# Antibody variants against a cyanobacterial toxin

This site on a toxin from Cyanobacteriota posed a problem of mixed chemistry. Lysines and arginines lay among exposed aliphatic and aromatic side chains, largely on loops, so an antibody Fv could hardly cover the nonpolar surface without also meeting charged groups that are costly to take out of water.

Target sequence: MSQRYVIAIQASRDIESIADYLANNSGFDAADRFTINLTKKFRKLTRFPNIGRRRDELSSGLRSLPFETYLIFYRSTSEEIEIARVVNGYQDLEAFRTYALTEDPK

Starting Fv: VH: QVQLVQSGAEVKKPGSSVKVSCKASGYTFTKYGISWVRQAPGQGLEWIGGIDVPDDDTNYNAKFQGRVTITVDKSTTTAYMELSSLRSEDTAVYFCARYEISDGLYYFDVWGQGTTVTVSS VL: DIQMTQSPSSLSASVGDRVTITCKASQSISDDLAWYQQKPGKAPKFLIYAASNLASGVPDRFSGSGSGTDFTLTISSLQPEDFATYFCQQYYVFPLTFGQGTKLEIK

A model of the two together, with the target as the first chain:
Amino acid sequence: MSQRYVIAIQASRDIESIADYLANNSGFDAADRFTINLTKKFRKLTRFPNIGRRRDELSSGLRSLPFETYLIFYRSTSEEIEIARVVNGYQDLEAFRTYALTEDPK
Amino acid sequence: QVQLVQSGAEVKKPGSSVKVSCKASGYTFTKYGISWVRQAPGQGLEWIGGIDVPDDDTNYNAKFQGRVTITVDKSTTTAYMELSSLRSEDTAVYFCARYEISDGLYYFDVWGQGTTVTVSS
Amino acid sequence: DIQMTQSPSSLSASVGDRVTITCKASQSISDDLAWYQQKPGKAPKFLIYAASNLASGVPDRFSGSGSGTDFTLTISSLQPEDFATYFCQQYYVFPLTFGQGTKLEIK
Repeated sequence: MSQRYVIAIQASRDIESIADYLANNSGFDAADRFTINLTKKFRKLTRFPNIGRRRDELSSGLRSLPFETYLIFYRSTSEEIEIARVVNGYQDLEAFRTYALTEDPK
Repeated sequence: QVQLVQSGAEVKKPGSSVKVSCKASGYTFTKYGISWVRQAPGQGLEWIGGIDVPDDDTNYNAKFQGRVTITVDKSTTTAYMELSSLRSEDTAVYFCARYEISDGLYYFDVWGQGTTVTVSS
Repeated sequence: DIQMTQSPSSLSASVGDRVTITCKASQSISDDLAWYQQKPGKAPKFLIYAASNLASGVPDRFSGSGSGTDFTLTISSLQPEDFATYFCQQYYVFPLTFGQGTKLEIK
């Protein structure tokens, strides 16, 4: 399995938005802990790419892993883990399908 | 035989701590995780948290965050749950249970026999 | 947190009856649902995963169905050993949560 991960543009925006919220409302220590702990989960996925729940009903090849109150959406190929989104874990995933996840246009 | 065997009953005072053990046998310990679930008298089941054994990664129910620590000793194939600052509402039967660490399979196929913890003054 | 609501909270039935127990999630959980059987003084026993897949050794009179928010456990012909409390559990997101239970009693 690949030992690397990449962060898609929308996932980077998701992470920045959450970190900015935490910094403004709970201080920089909270934002730093979030970022550190999230990065640990990304590295775990490079070692255990199949621990996340399959989400093929949302997008082909998509998986999700719970993290605190969030879900990490990702894809795994033979070469890498792609972090697609990091979103609120209580959102209706069906409402998400049309825009919110990086989707194959077919 | 796949088996989880827990330590014996505990009687504790409010404010103290309890540490329950869960000895696993009959399977490859490092292919699974261990969760802890409790059941107060006459009540339903409440998930406390769990640990992925291969990498010691823990997940806690926020209700218990700060009071609970879940650990494993891979050399003895034993999991532990320590709950601190005990209150009377912590009186329950505490179960350990295993789950697979793949495909998001956080259901519990094998359970320990339970450990009764009684918190009274 | 995702609330899991079971109904009925208790029911009485006779040996040979067909019984159905329902479990409703407060949001869609796909098919990330398990069922357990628990007898007094015992640990829960694993019955069903992924809403409909029987665990090894579970008699085929047990079946599960559902997806999204609405799930059922059915026992097609009740046996004496089936009188117990039944719990559903979601594993879609943390925290993992259980239904309040359905107590199945002999009539």

All structures and outcomes described here were predicted computationally, not measured, and real binding may differ. Numbering is sequential along each chain. Antibody residues are marked VH or VL, and unmarked residues belong to the toxin.

In the starting model, VH D52, VH D55 and VH D57 of CDR-H2 formed salt bridges with a basic patch comprising K41, K44 and R47. CDR-H3 hydrogen-bonded to the backbone of N50 and I51, aspartates in CDR-L1 paired with R53 and R55, and CDR-L3 lay against a surface that included P66, L71 and Y90. Each step was made on, and compared with, the best design so far, called the template.

1. VL S30F, in CDR-L1, was predicted to bind more tightly and became the template. The serine had only grazed R55 and E57, whereas the phenylalanine rested against L58, probably burying nonpolar surface that the smaller residue could not reach. Elsewhere, VH D103 gained a salt bridge with R54, while packing was lost between VH D57 and K44 and between VL Y92 and L93.

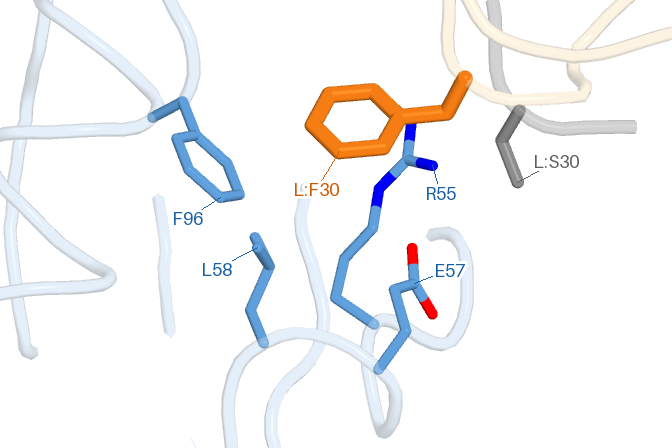
VL S30F is shown near R55, E57, L58 and F96, with the old side chain gray, the new one orange and toxin residues blue. Each close-up shows one of several predicted models, with close polar atoms joined by dashes; the text follows the consensus of the predictions, so the two can differ.

2. VH G104R, in CDR-H3, ranked lower and was set aside. The glycine had made a main-chain hydrogen bond with I51, but the arginine found no lasting partner. VH I101 and VH L105 settled against I51, while VL V93 lost L71 and G89. A residue without a side chain may have been what let the two backbones approach closely.

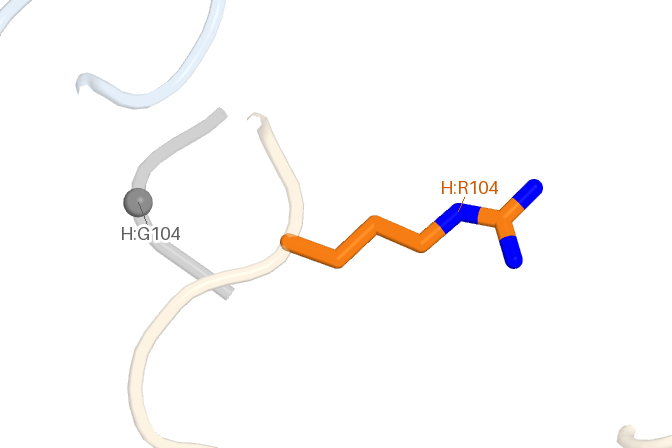
VH G104R is shown with the old binder laid onto the new pose and no toxin residue near enough to draw.

3. With VH I101V, predicted binding was greatly reduced, and the template stood. The isoleucine had touched I51 only lightly, and the variant could not be placed reliably on the toxin. So faint a contact did not explain the large cost of removing one methylene group.

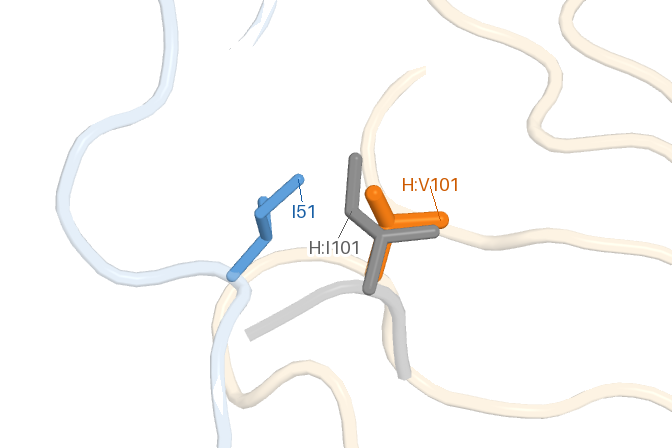
VH I101V is shown beside I51, with the variant laid onto the template's pose.

4. The paired swaps VL D31S and VL P95V were computed to be favorable, and both were carried forward. VL S31 gave up the aspartate's salt bridge with R53 and made no steady contact. In CDR-L3, where the proline had merely brushed Y90, VL V95 hydrogen-bonded to it through the backbone. Replacing proline frees a backbone NH and relaxes the chain, which could account for that bond, although neither swap was tested alone.

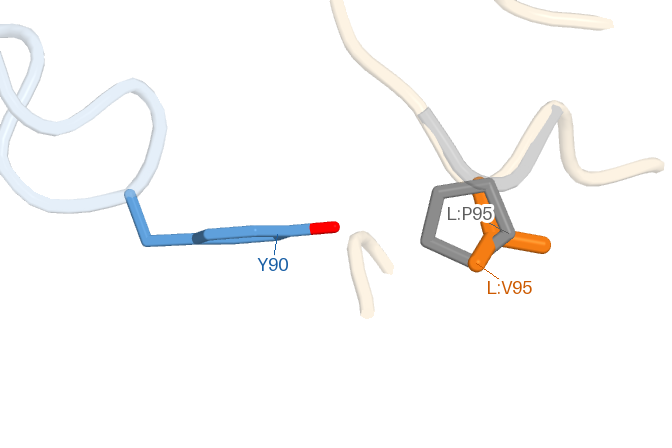
VL P95V is shown beside toxin Y90.

5. VH D103L was predicted to diminish binding sharply and was not kept. The aspartate had formed salt bridges with R54 and R63 while its backbone bonded to those of N50 and I51. Leucine, similar in shape but uncharged, made only a glancing contact with G52. The carboxylate therefore seemed both to offset the arginines and to hold the loop in register.

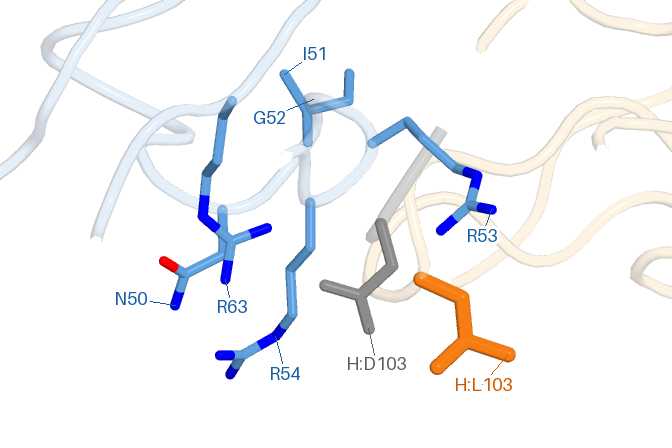
VH D103L is shown with the toxin segment from N50 to R54 and with R63.

6. VH G104D was predicted to bind more weakly, so the glycine stayed. The aspartate gained a salt bridge with R53, but the main-chain bond to I51 disappeared and VH D55 no longer lay against F48. Side chains of opposite charge had now broken the same bond, suggesting that space or backbone conformation mattered more here than charge.

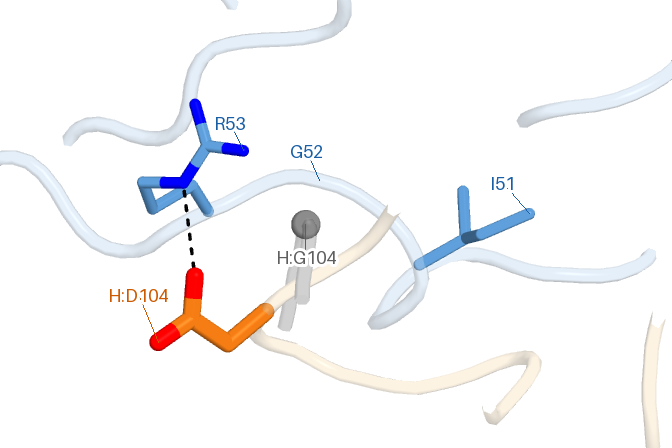
VH G104D is shown with I51, G52 and R53.

7. VL Y92D, in CDR-L3, ranked far lower and was discarded. The tyrosine had lain against R55 and L71, whereas the variant gave no dependable model of the complex. Its contacts could not be read, but placing a carboxylate beside the nonpolar L71 was a plausible cost.

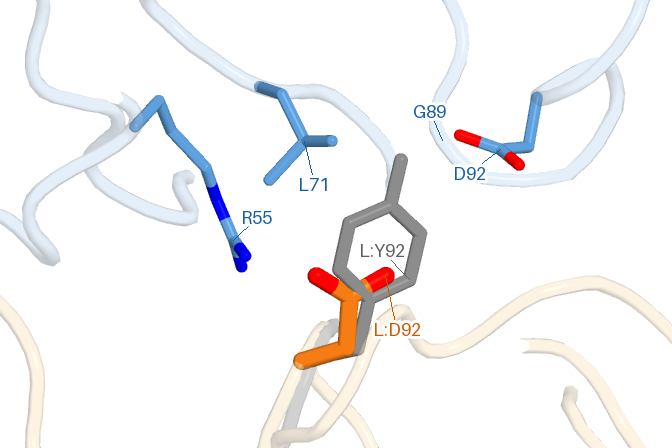
VL Y92D, laid onto the template's pose, is shown with toxin R55, L71, G89 and D92.

8. Together, VH D52M and VH N59Q were computed to be unfavorable, and neither was retained. The methionine exchanged a salt bridge with K44 for packing against K44, F48 and I51, while the marginal contact of VH residue 59 moved from K41 to E68. Backbone hydrogen bonds from VH D103 to I51 and from VL V95 to Y90 were also lost. The added packing may not have repaid these polar losses, but the effects of the two swaps could not be separated.

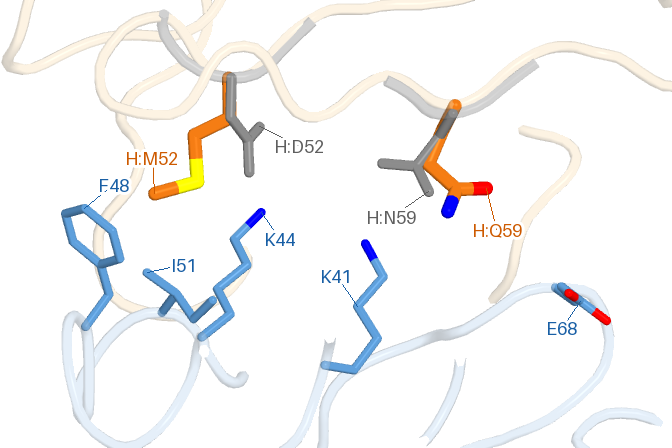
VH D52M and VH N59Q are shown with K41, K44, F48, I51 and E68.

9. VL Y92N reduced predicted binding, leaving the template as it was. Where the ring had packed against R55 and L71, the asparagine only skimmed these residues and P66. VL F30 picked up contact with R55, and VH D55 traded packing on F48 for a salt bridge with R47. As with aspartate, a short polar side chain appeared to cover L71 poorly.

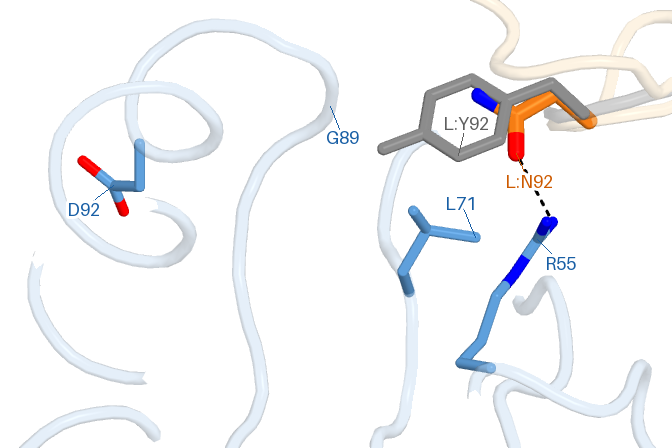
VL Y92N is shown with toxin R55, L71, G89 and D92.

10. VL V93N was predicted to bind much more weakly and was dropped. The valine had fitted against L71, G89 and Y90, while the asparagine made just a faint contact with P66. The neighboring VL F94 and VL V95 lost their backbone hydrogen bonds to Y90, although VL D1 gained one. The valine probably seated this stretch of CDR-L3, so that its loss spread beyond one position.

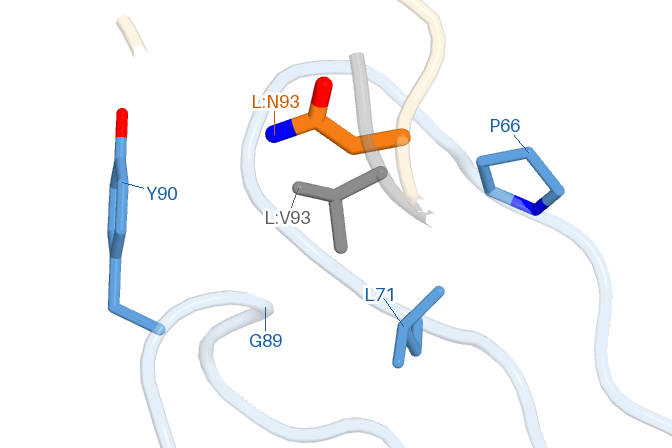
VL V93N is shown with P66, L71, G89 and Y90.

11. The combination of VL F30R and VL Y92L ranked lower and was not adopted. The arginine kept the phenylalanine's contact with L58, added packing on E57 and L93, and formed salt bridges with E57 and E94, but it also lay close to the like charges of R55 and R97. The leucine touched L93 in place of the tyrosine's R55 and L71. Repulsion may have outweighed the new ion pairs, though this step alone could not assign the loss to either swap.

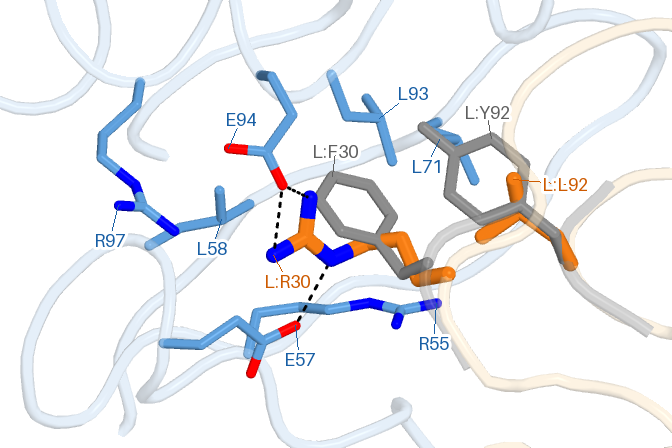
VL F30R and VL Y92L are shown with R55, E57, L58, L71, L93, E94 and R97.

12. After VH S102R, predicted binding was essentially unchanged, and the template kept its serine. Both residues made only slight contact with N50 and I51. Unlike its neighbors in CDR-H3, this position seemed to accept a very different side chain without engaging it.

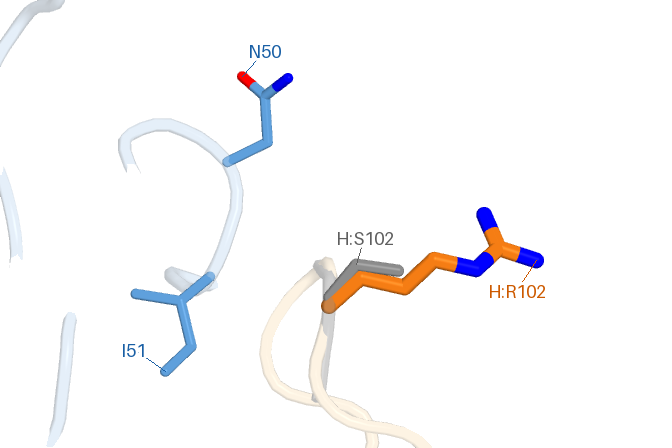
VH S102R is shown beside N50 and I51.

13. VL Y92L on its own was predicted to boost binding and entered the template. The leucine kept the packing on L71 and released R55. VH D103 gained a salt bridge with R53 and a hydrogen bond to the R54 backbone while losing its main-chain bond to I51, and VL Q27 bonded to the backbone of Q91. A compact hydrophobe apparently suited this spot better than either tyrosine or a short polar residue. The result also pointed to VL F30R as the liability in step 11.

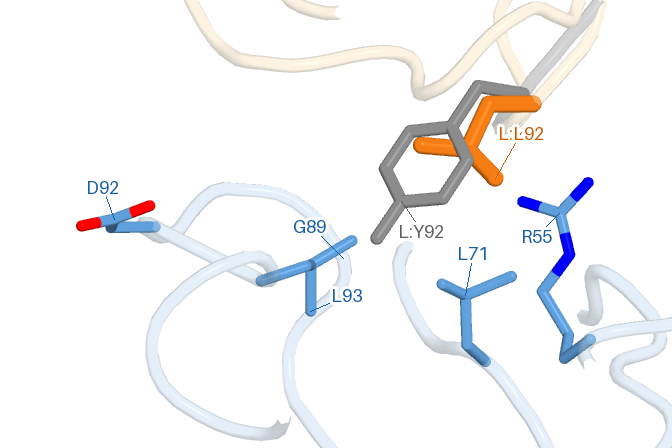
VL Y92L is shown with toxin R55, L71, G89, D92 and L93.

14. VL F30E was computed to be strongly unfavorable, and the phenylalanine remained. In this template the ring lay across R55, L58, L93 and E94. Glutamate replaced that packing with salt bridges to R53, R55 and R97, and came near the like charge of E57. VH D103 also lost its links to R53 and the R54 backbone, regaining that to I51, and VL S28 parted from E94. With acids and bases both surrounding this patch, either charge probably met repulsion that a neutral ring escaped.

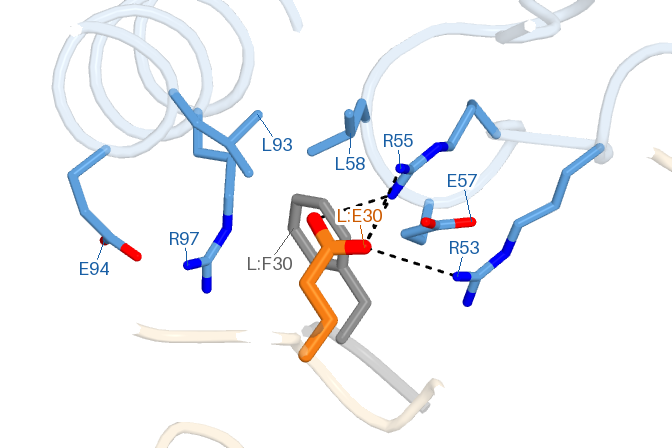
VL F30E is shown with R53, R55, E57, L58, L93, E94 and R97.

15. VH D103R lowered predicted binding and was not carried forward. The aspartate had paired with R53 and R63 and hydrogen-bonded to the backbones of N50 and R54, whereas the arginine only brushed the segment from N50 to R53. Taken with the leucine variant, this suggested that the arginine cluster called for an acidic partner at this position.

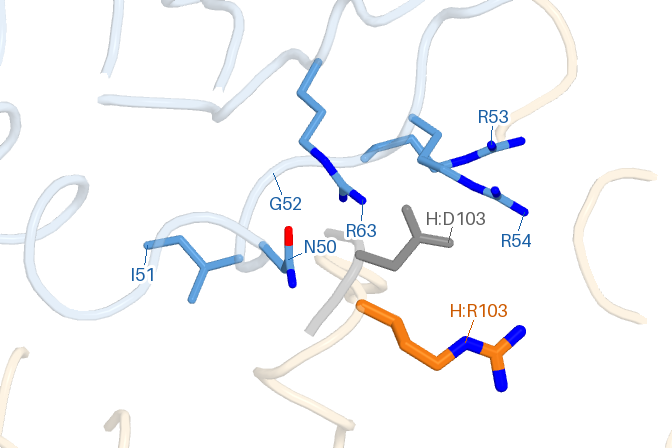
VH D103R is shown with the toxin segment from N50 to R54 and with R63.

The best design was the template from step 13, which carried VL S30F, VL D31S, VL Y92L and VL P95V with an unaltered VH. It ranked far higher than the start, and its interface was predicted with confidence.

Final Fv: VH: QVQLVQSGAEVKKPGSSVKVSCKASGYTFTKYGISWVRQAPGQGLEWIGGIDVPDDDTNYNAKFQGRVTITVDKSTTTAYMELSSLRSEDTAVYFCARYEISDGLYYFDVWGQGTTVTVSS VL: DIQMTQSPSSLSASVGDRVTITCKASQSIFSDLAWYQQKPGKAPKFLIYAASNLASGVPDRFSGSGSGTDFTLTISSLQPEDFATYFCQQYLVFVLTFGQGTKLEIK

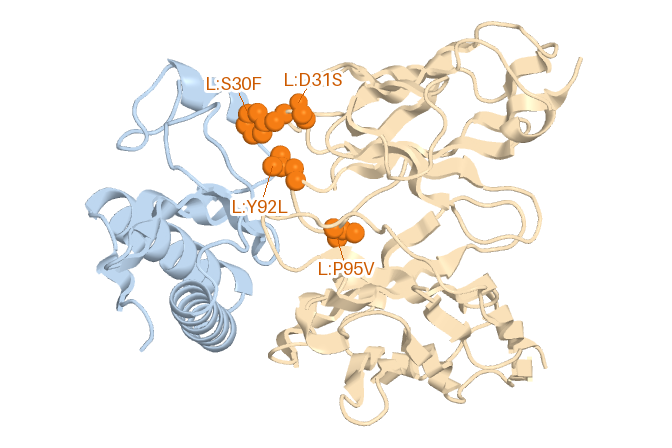
The whole final complex is shown with the toxin pale blue, the Fv pale orange and the side chains that differ from the start as orange spheres.

Overall, the predictions favored an acidic VH face joined to a largely hydrophobic VL face. On VH, this meant a carboxylate at position 103 for the arginine cluster, glycine at 104 against the I51 backbone and isoleucine at 101, with the CDR-H2 aspartates facing K41 and K44. On VL, it meant an aromatic ring at position 30 over L58 and L93, leucine at 92 and valine at 93 against L71, and a CDR-L3 backbone able to hydrogen-bond to Y90, while VL D32 paired with R53 and R55. The predictions disfavored charge at VL 30, short polar residues at VL 92 or VL 93, a charged side chain at VH 104 and loss of the acid at VH 103. New salt bridges did not improve predicted binding where they displaced nonpolar packing or a backbone hydrogen bond.